# Designing a minibinder for COX assembly mitochondrial protein

The target is COX assembly mitochondrial protein from *Cacopsylla melanoneura*.

Target sequence: MPEDRPDTPDRPSRNLGPHGLGDPDDRFLRKIEKDVLVEKMMRDIARTEKCVELTEELEKCGREHGWKGVFNCRDQNNKMKECMGYWYKNDTFRQEVTELYLKERSNYRKTGLTKQMKQELEKQGYEVNIR

Starting binder: QTFSVDEFVEIMRAIEGDEDGSADYYRDFYEEMMKEVGASKRATKKQMKEYLALYPDYAEFAAFL

A model of the two together, with the target as the first chain:
Amino acid sequence: MPEDRPDTPDRPSRNLGPHGLGDPDDRFLRKIEKDVLVEKMMRDIARTEKCVELTEELEKCGREHGWKGVFNCRDQNNKMKECMGYWYKNDTFRQEVTELYLKERSNYRKTGLTKQMKQELEKQGYEVNIR
Amino acid sequence: QTFSVDEFVEIMRAIEGDEDGSADYYRDFYEEMMKEVGASKRATKKQMKEYLALYPDYAEFAAFL
Repeated sequence: MPEDRPDTPDRPSRNLGPHGLGDPDDRFLRKIEKDVLVEKMMRDIARTEKCVELTEELEKCGREHGWKGVFNCRDQNNKMKECMGYWYKNDTFRQEVTELYLKERSNYRKTGLTKQMKQELEKQGYEVNIR
Repeated sequence: QTFSVDEFVEIMRAIEGDEDGSADYYRDFYEEMMKEVGASKRATKKQMKEYLALYPDYAEFAAFL
């Protein structure tokens, strides 16, 4: 059987996977993934799924006031910041998003396609193989 | 071609859209990349491209390097 090297926290997976992008089954998270990329996904999900009404209210206020929204939408902005801060501090939410990130990374390593690339292909009318 | 840590920091700030307070973090990331790719002074463009391509969030940028 082929031998495996021990995993280390500071090294990319040596299993290149079907596209040379890393092992789709590797669950190790590098520091950048834990500290930047998962949190970026948390922000995106919180805005679209957890703080939806506040996001819509802030956007509506911004449309009504234009650039004066800096002054006229402070309450909406403060409520949005409070909602986002709650979710950033929620460890259960962080764990859930971490699993989503690992799933996204696994799919990327299996297919060579990011979520954005898949969405762009679907917008152009191509079907993307989704399970 | 190679990239210094300062050039890398500016690239990462441009990619992520964050400007304030993040430079030290991207310096630490550059040093972690250097250790993983085995570079001693500066990372080559190829090393940086291959390292960033490991992350779905940077795949598009890595393709343009």

Structures and outcomes alike were computed, not measured, with each substitution judged by how a predictive model rated the interface.

## Helix 2 and the loop leading into it

The first candidate, D20N/F29M, was predicted to bind better than the starting binder. D20, in a binder loop, had no lasting contact with the target, whereas N20 formed a hydrogen bond to target R43. On helix 2, M29 lay against target I32 just as F29 had, so that contact stayed hydrophobic. The new hydrogen bond was a plausible source of the gain, but neither substitution was tested alone. Both were carried forward.

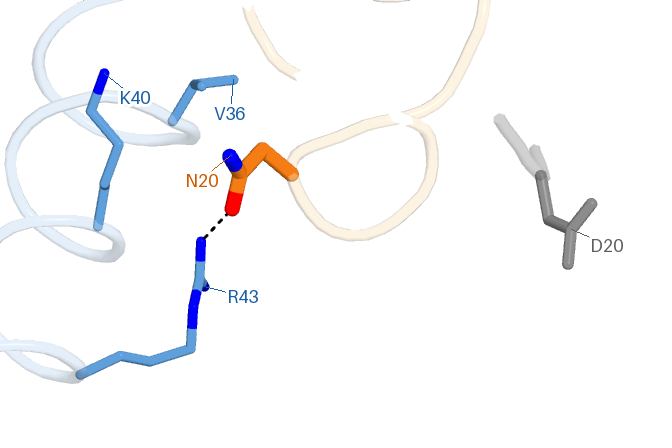
D20N near target V36, K40 and R43, with the old binder laid onto the new pose; in the close-ups the old side chain is gray, the new one orange and target residues blue. Only one of the repeated predictions is pictured each time, with dashes for its possible hydrogen bonds; the text goes by what most predictions agree on, which may be fewer bonds.

E32L, also on helix 2, had a strongly negative predicted effect and was dropped. The binder's E32 had only grazed target R30, yet with leucine there the model could not place the binder reliably. Leucine cannot pair with an arginine's charge, which suggested that an acid mattered here more than the faint contact implied.

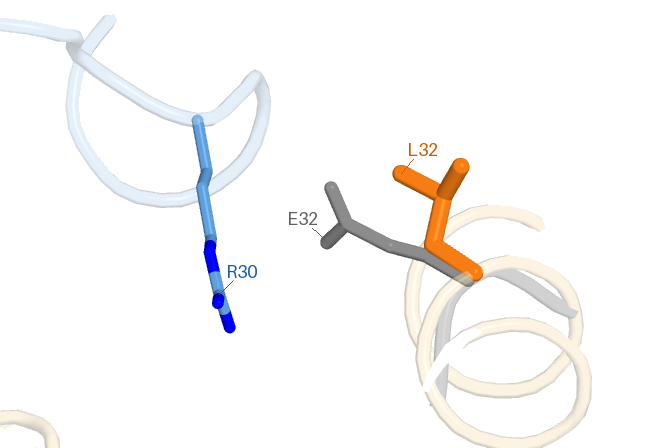
E32L beside target R30, with the variant laid onto the earlier design's pose.

With Y26I, the binder was predicted to bind worse than the best design so far, so tyrosine stayed. The Y26 ring had rested against target I32, and isoleucine made no consistent contact in its place. The neighbouring binder residue, Y25, also lost its contacts with target K31 and D35. Hydrophobic character alone was apparently not enough: the shorter, branched side chain probably lacked the ring's reach.

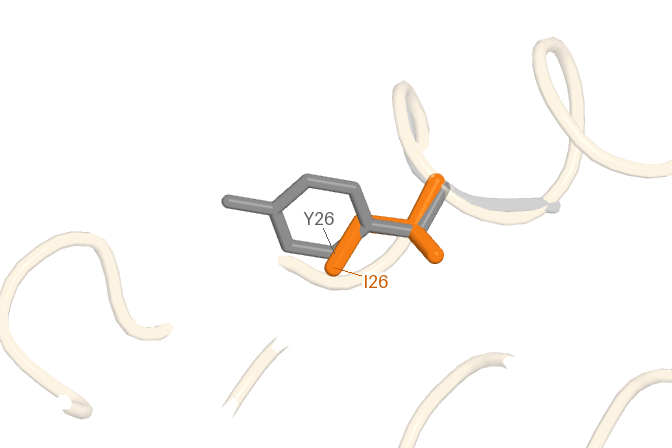
Y26I, with the old binder laid onto the new pose and no target residue close enough to be drawn.

## The contacts with target lysines and arginines

The next candidate lengthened two acids, D28E/D57E. Its predicted effect was negative, and it was set aside. On helix 2, E28 kept the salt bridge to target K31. In the loop between helices 3 and 4, E57 kept both the contact with target L37 and the salt bridge to target K40. The losses came elsewhere, as binder E36 and L54 let go of target S13 and binder E50 came away from target R14. Longer side chains may have nudged the binder off this target loop, though the cost could not be assigned to either substitution.

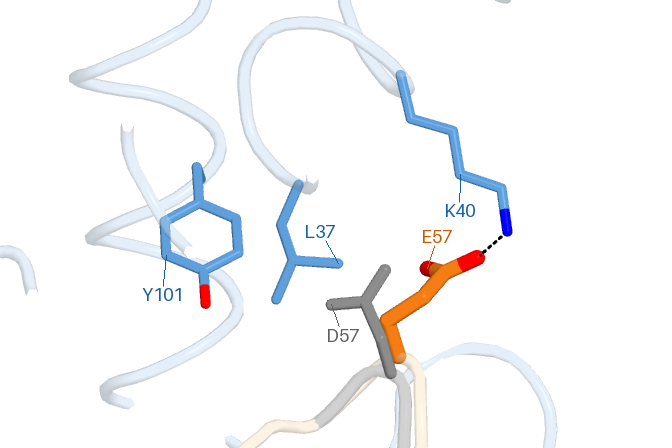
D57E with target L37, K40 and Y101.

E32D was predicted to bind better and became the best design so far. Where glutamate had only brushed target R30, aspartate sat against it and formed a salt bridge. One helical turn along, binder E36 exchanged a hydrogen bond to target S13 for packing against it, and gained a salt bridge to target R14 and a hydrogen bond to that residue's backbone. Binder Y25 lost its contact with target K31. Taken with the leucine result, this suggested that the position favored a negative charge, and that the shorter acid placed it better.

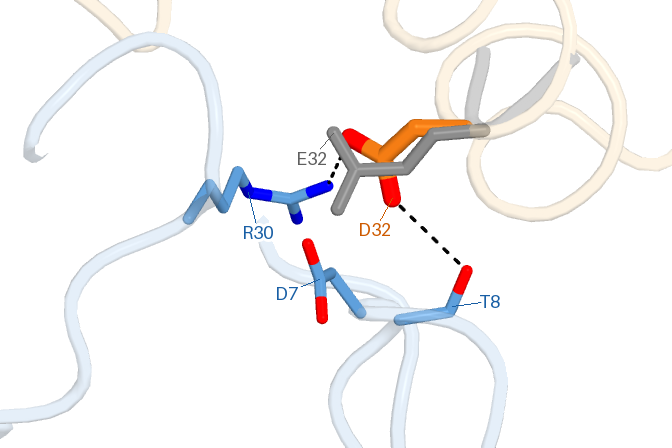
E32D with target D7, T8 and R30.

For E16D/V37L the predicted effect was strongly negative, and neither substitution was kept. On helix 1, D16 preserved the salt bridge that E16 had made with target K40. On helix 2, V37 had hydrogen-bonded through its backbone to target R14, but L37 held no stable contact. Adjacent binder E36 lost its contacts with target S13 and its own backbone hydrogen bond to R14. New contacts from binder N20, Y25 and Y55, to target K40, K31 and R30 respectively, did not compensate. The pattern pointed to leucine disturbing the fit against the target loop, although a cost from the shorter acid could not be excluded.

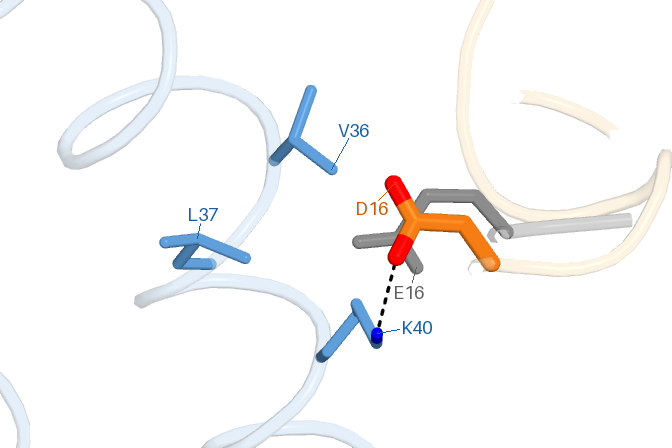
E16D with target V36, L37 and K40.

The E16M candidate was predicted to bind worse and was discarded. Methionine could not replace the salt bridge to target K40 and found no other regular partner. Binder D57 lost its salt bridge to the same lysine, and binder E36 lost its bridge to target R14. The acid at binder position 16 therefore seemed to support a wider set of charge pairs.

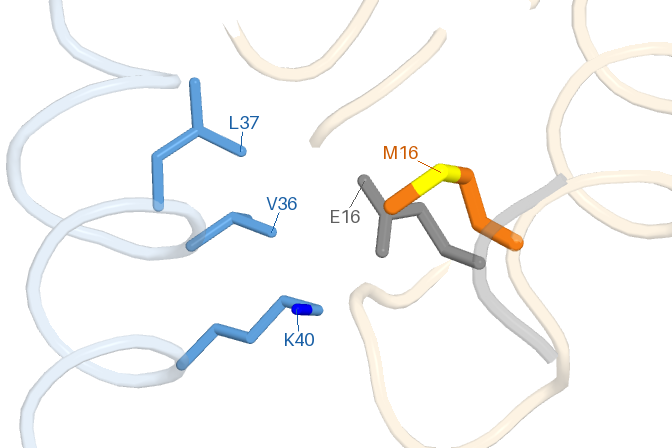
E16M with target V36, L37 and K40.

K35F, on helix 2, was predicted to bind much worse, and lysine was retained. K35 had made only glancing contact with target T8, but phenylalanine left the model without a dependable binding pose. A rigid aromatic ring may have suited this polar stretch of the target poorly, though so slight a contact did not explain so large an effect.

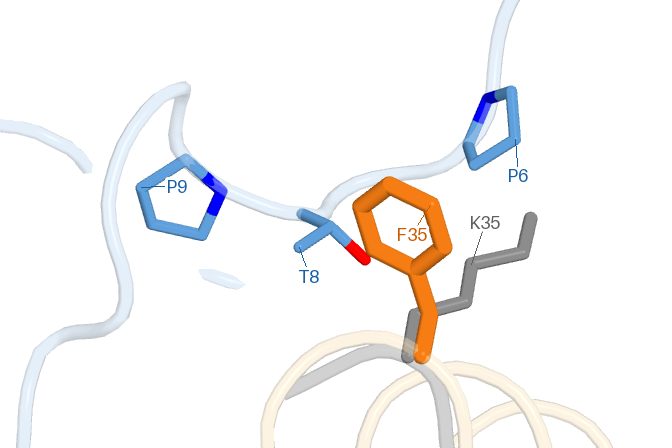
K35F near target P6, T8 and P9, with the variant laid onto the earlier design's pose.

## Helices 3 and 4 and the loop between them

On helix 4, E60Y had a large negative predicted effect and was not adopted. Glutamate had just reached target M117, and tyrosine made an equally marginal contact with target Q116, so the ring found little to bury itself against. Farther away, binder E36 lost its salt bridge and backbone-mediated hydrogen bonds to target R14, while binder Y25 regained contact with target K31.

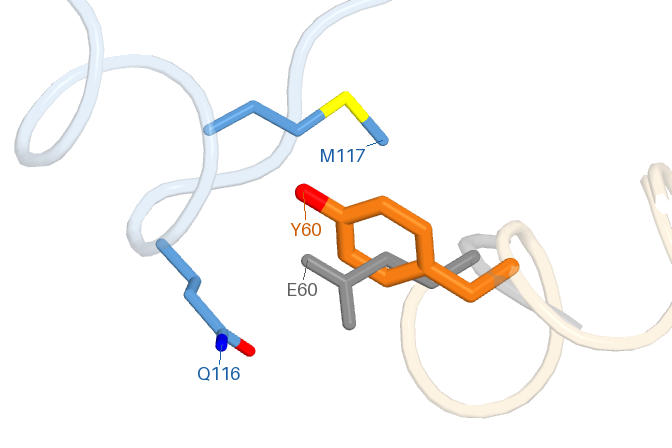
E60Y with target Q116 and M117.

The binder carrying Y51L, on helix 3, was predicted to bind far worse than the best design so far, which stayed unchanged. Y51 had lightly touched target R30, and leucine did not maintain even that. The whole binder shifted, breaking the salt bridge from its D32 to target R30, along with the packing of its E36 against target S13 and the E36 backbone hydrogen bond to target R14. The tyrosine may have helped position the arginine or hold the binder's helices in register.

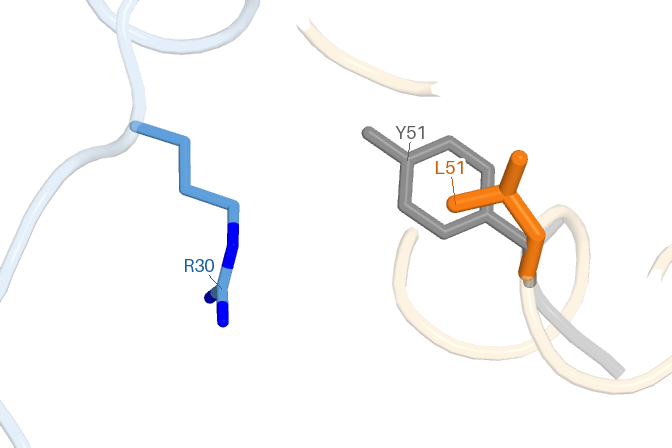
Y51L with target R30.

E50Y/L54Y put two aromatic rings on helix 3. The predicted effect was severely negative, and the pair was rejected. Binder E50 had formed a salt bridge with target R14, and binder L54 had nestled against target S13, R14 and L21. After the substitutions, no trustworthy pose emerged. Losing a charge pair while adding bulk against the same target loop was a reasonable explanation, but this candidate could not separate the two.

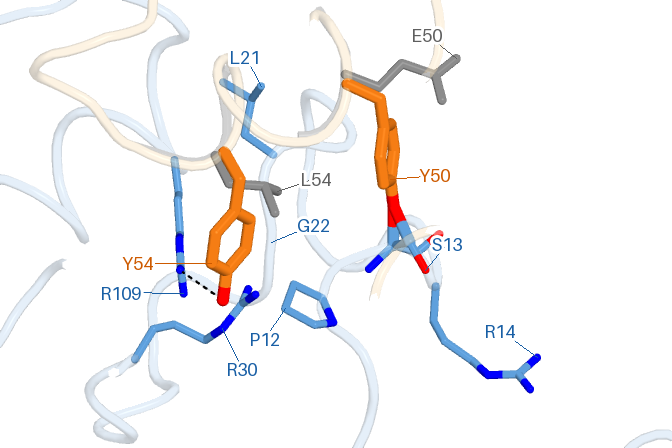
E50Y and L54Y with target P12, S13, R14, L21, G22, R30 and R109.

E60I was predicted to bind much worse, so glutamate again stayed. Isoleucine traded the faint contact with target M117 for a faint one with target Q116, as tyrosine had. These contacts did not account for the result. Both replacements removed a negative charge, so the acid may have contributed through longer-range attraction to the target's basic residues or through the binder's own stability.

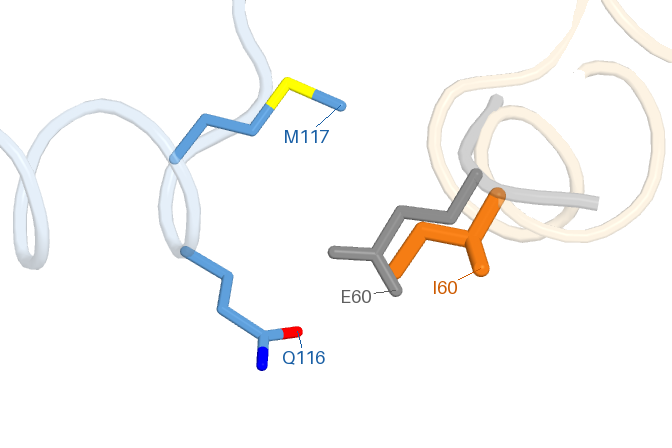
E60I with target Q116 and M117.

For Y55F, in the loop after helix 3, the predicted effect was positive, and the substitution was carried forward. Phenylalanine occupied the same site as tyrosine, against target R30, I32, E33 and L37. Elsewhere, binder E16 gained contact with target V36, and binder E36 lost its salt bridge to target R14. Since the ring's partners were unchanged, the hydroxyl appeared dispensable. Removing it may have avoided the cost of burying a polar group beside the target's isoleucine and leucine.

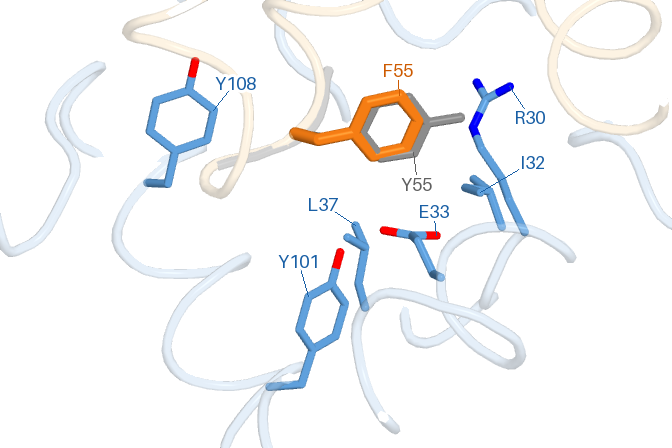
Y55F with target R30, I32, E33, L37, Y101 and Y108.

## Around the target's R14 loop and V36

S40E, in the binder loop after helix 2, left predicted binding about the same and was not kept. Neither serine nor glutamate engaged the target consistently. An extra negative charge with no partner appeared to offer nothing at this position.

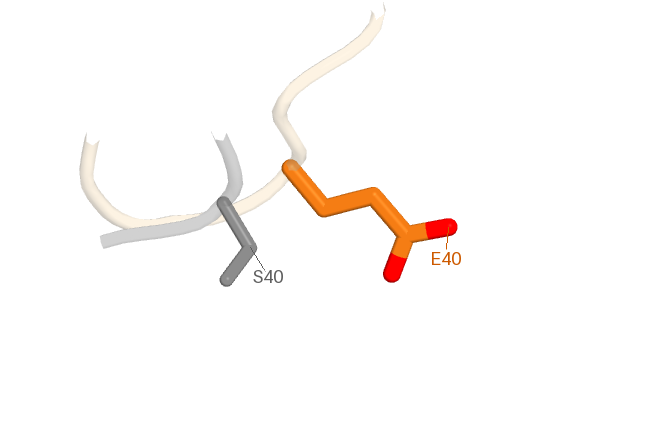
S40E, with no target residue close enough to be drawn.

The predicted effect of V37T was neutral, and valine remained. Threonine preserved the backbone hydrogen bond to target R14, while binder E16 lost its contact with target V36. Threonine has nearly the same branched shape as valine, so the result was consistent with size mattering more than polarity at a position that bonded through its main chain.

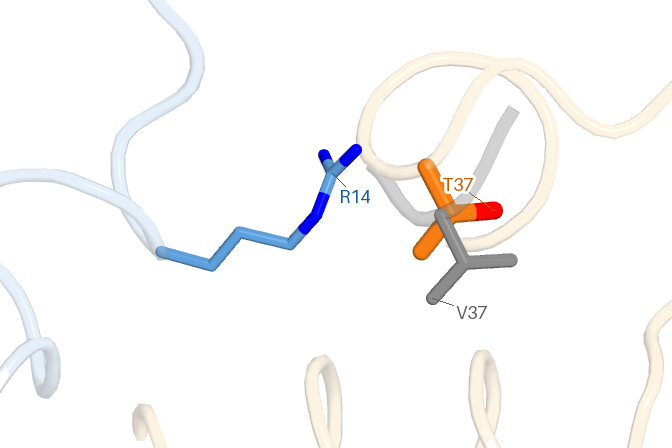
V37T with target R14.

Y25D, on helix 2, was predicted to bind better and became the best design so far. Tyrosine had lain against target D35 and V36. Aspartate kept the V36 contact but brought its negative charge close to that of D35, and binder E16 lost its contact with target V36. These contacts did not explain the gain, since neighbouring acids would ordinarily repel. Reduced bulk or attraction to nearby target lysines might have outweighed that cost.

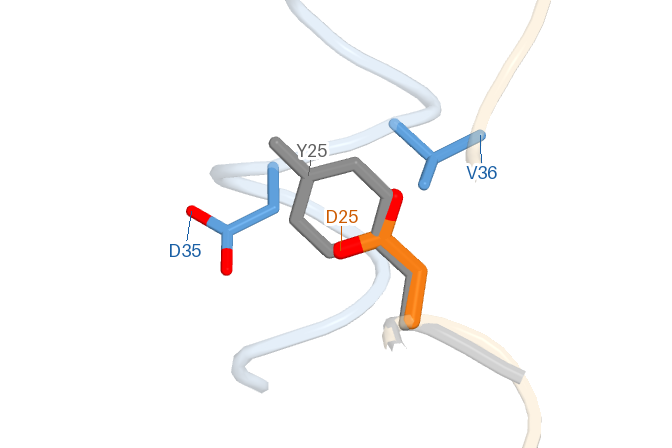
Y25D with target D35 and V36.

V37T was then tried on the binder containing D25. Predicted binding was essentially unchanged, and the substitution was left out. Here valine only skimmed target R14, and threonine restored the backbone hydrogen bond. Binder D32 and K35 gained packing against target R30 and T8 respectively, while binder L54 lost a backbone hydrogen bond to target R109. The contacts were rearranged without a net benefit.

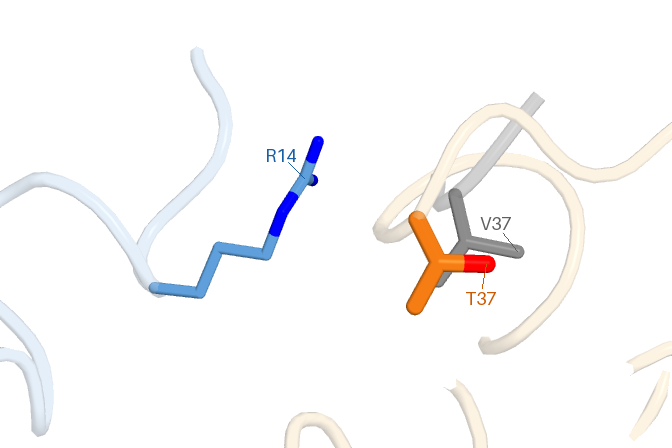
V37T with target R14.

On its own, L54Y had a negative predicted effect, and leucine was retained. L54 had rested against target R14 and hydrogen-bonded through its backbone to target R109. Tyrosine kept the R109 bond, added hydrogen bonds to the backbone of target S13 and R14, and lay against target S13, L21 and G22. More contact thus did not mean a better prediction, perhaps because accommodating the ring strained the target loop. The penalty was smaller than for E50Y/L54Y, hinting that E50Y had added to that loss, although the two candidates were built on different backgrounds.

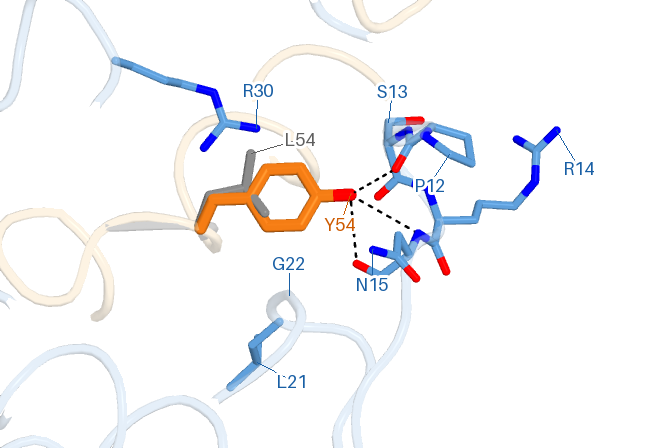
L54Y with target P12, S13, R14, N15, L21, G22 and R30.

## The resulting interface

The best design overall carried D20N/Y25D/F29M/E32D/Y55F. It was predicted to bind far better than the starting binder, and its interface was modelled with confidence.

Final binder: QTFSVDEFVEIMRAIEGDENGSADDYRDMYEDMMKEVGASKRATKKQMKEYLALFPDYAEFAAFL

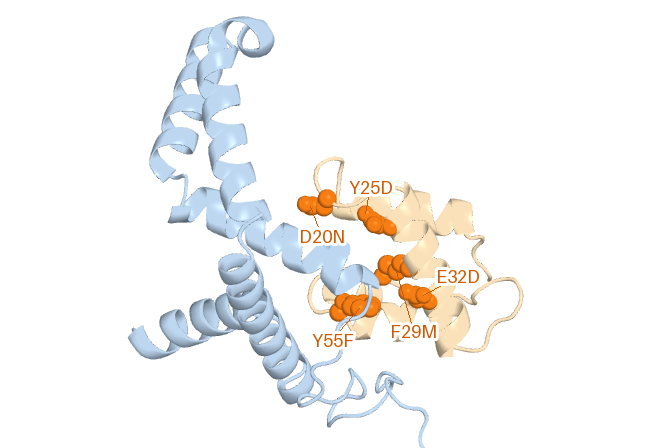
The whole final complex, with the target in pale blue, the binder in pale orange and the side chains that differ from the start as orange spheres.

The predictions favored a hydrophobic centre against target I32 and L37. Binder Y26 and M29 covered I32, Y58 lay against L37, and F55 reached both. An aromatic ring was preferred to isoleucine at binder position 26, and phenylalanine to tyrosine at 55. Alongside, binder P56 and A59 met target Y108, and the backbones of binder A53 and L54 hydrogen-bonded to target Y108 and R109.

Around that centre, the modelled interface relied on acidic and polar side chains facing the target's basic residues. Binder E16 and D57 paired with target K40, E19 with target R47, and E36 with target R30, while binder N20 hydrogen-bonded to target R43. Aspartate was favored at binder position 32, although its salt bridge to R30 was not a steady feature of the final model. It was also favored over tyrosine at 25, for reasons that remained unclear.

The predictions argued against hydrophobic replacements for the binder's charged E16, D32, K35 and E60, against leucine in place of Y51, and against lengthening D28 and D57 together. Near the target's S13 and R14 loop, they favored keeping binder E50 and modest side chains: leucine at 54, and valine or threonine at 37. Several of the largest predicted losses came at positions that hardly met the target, so a faint contact was a poor guide to which residues could be changed freely.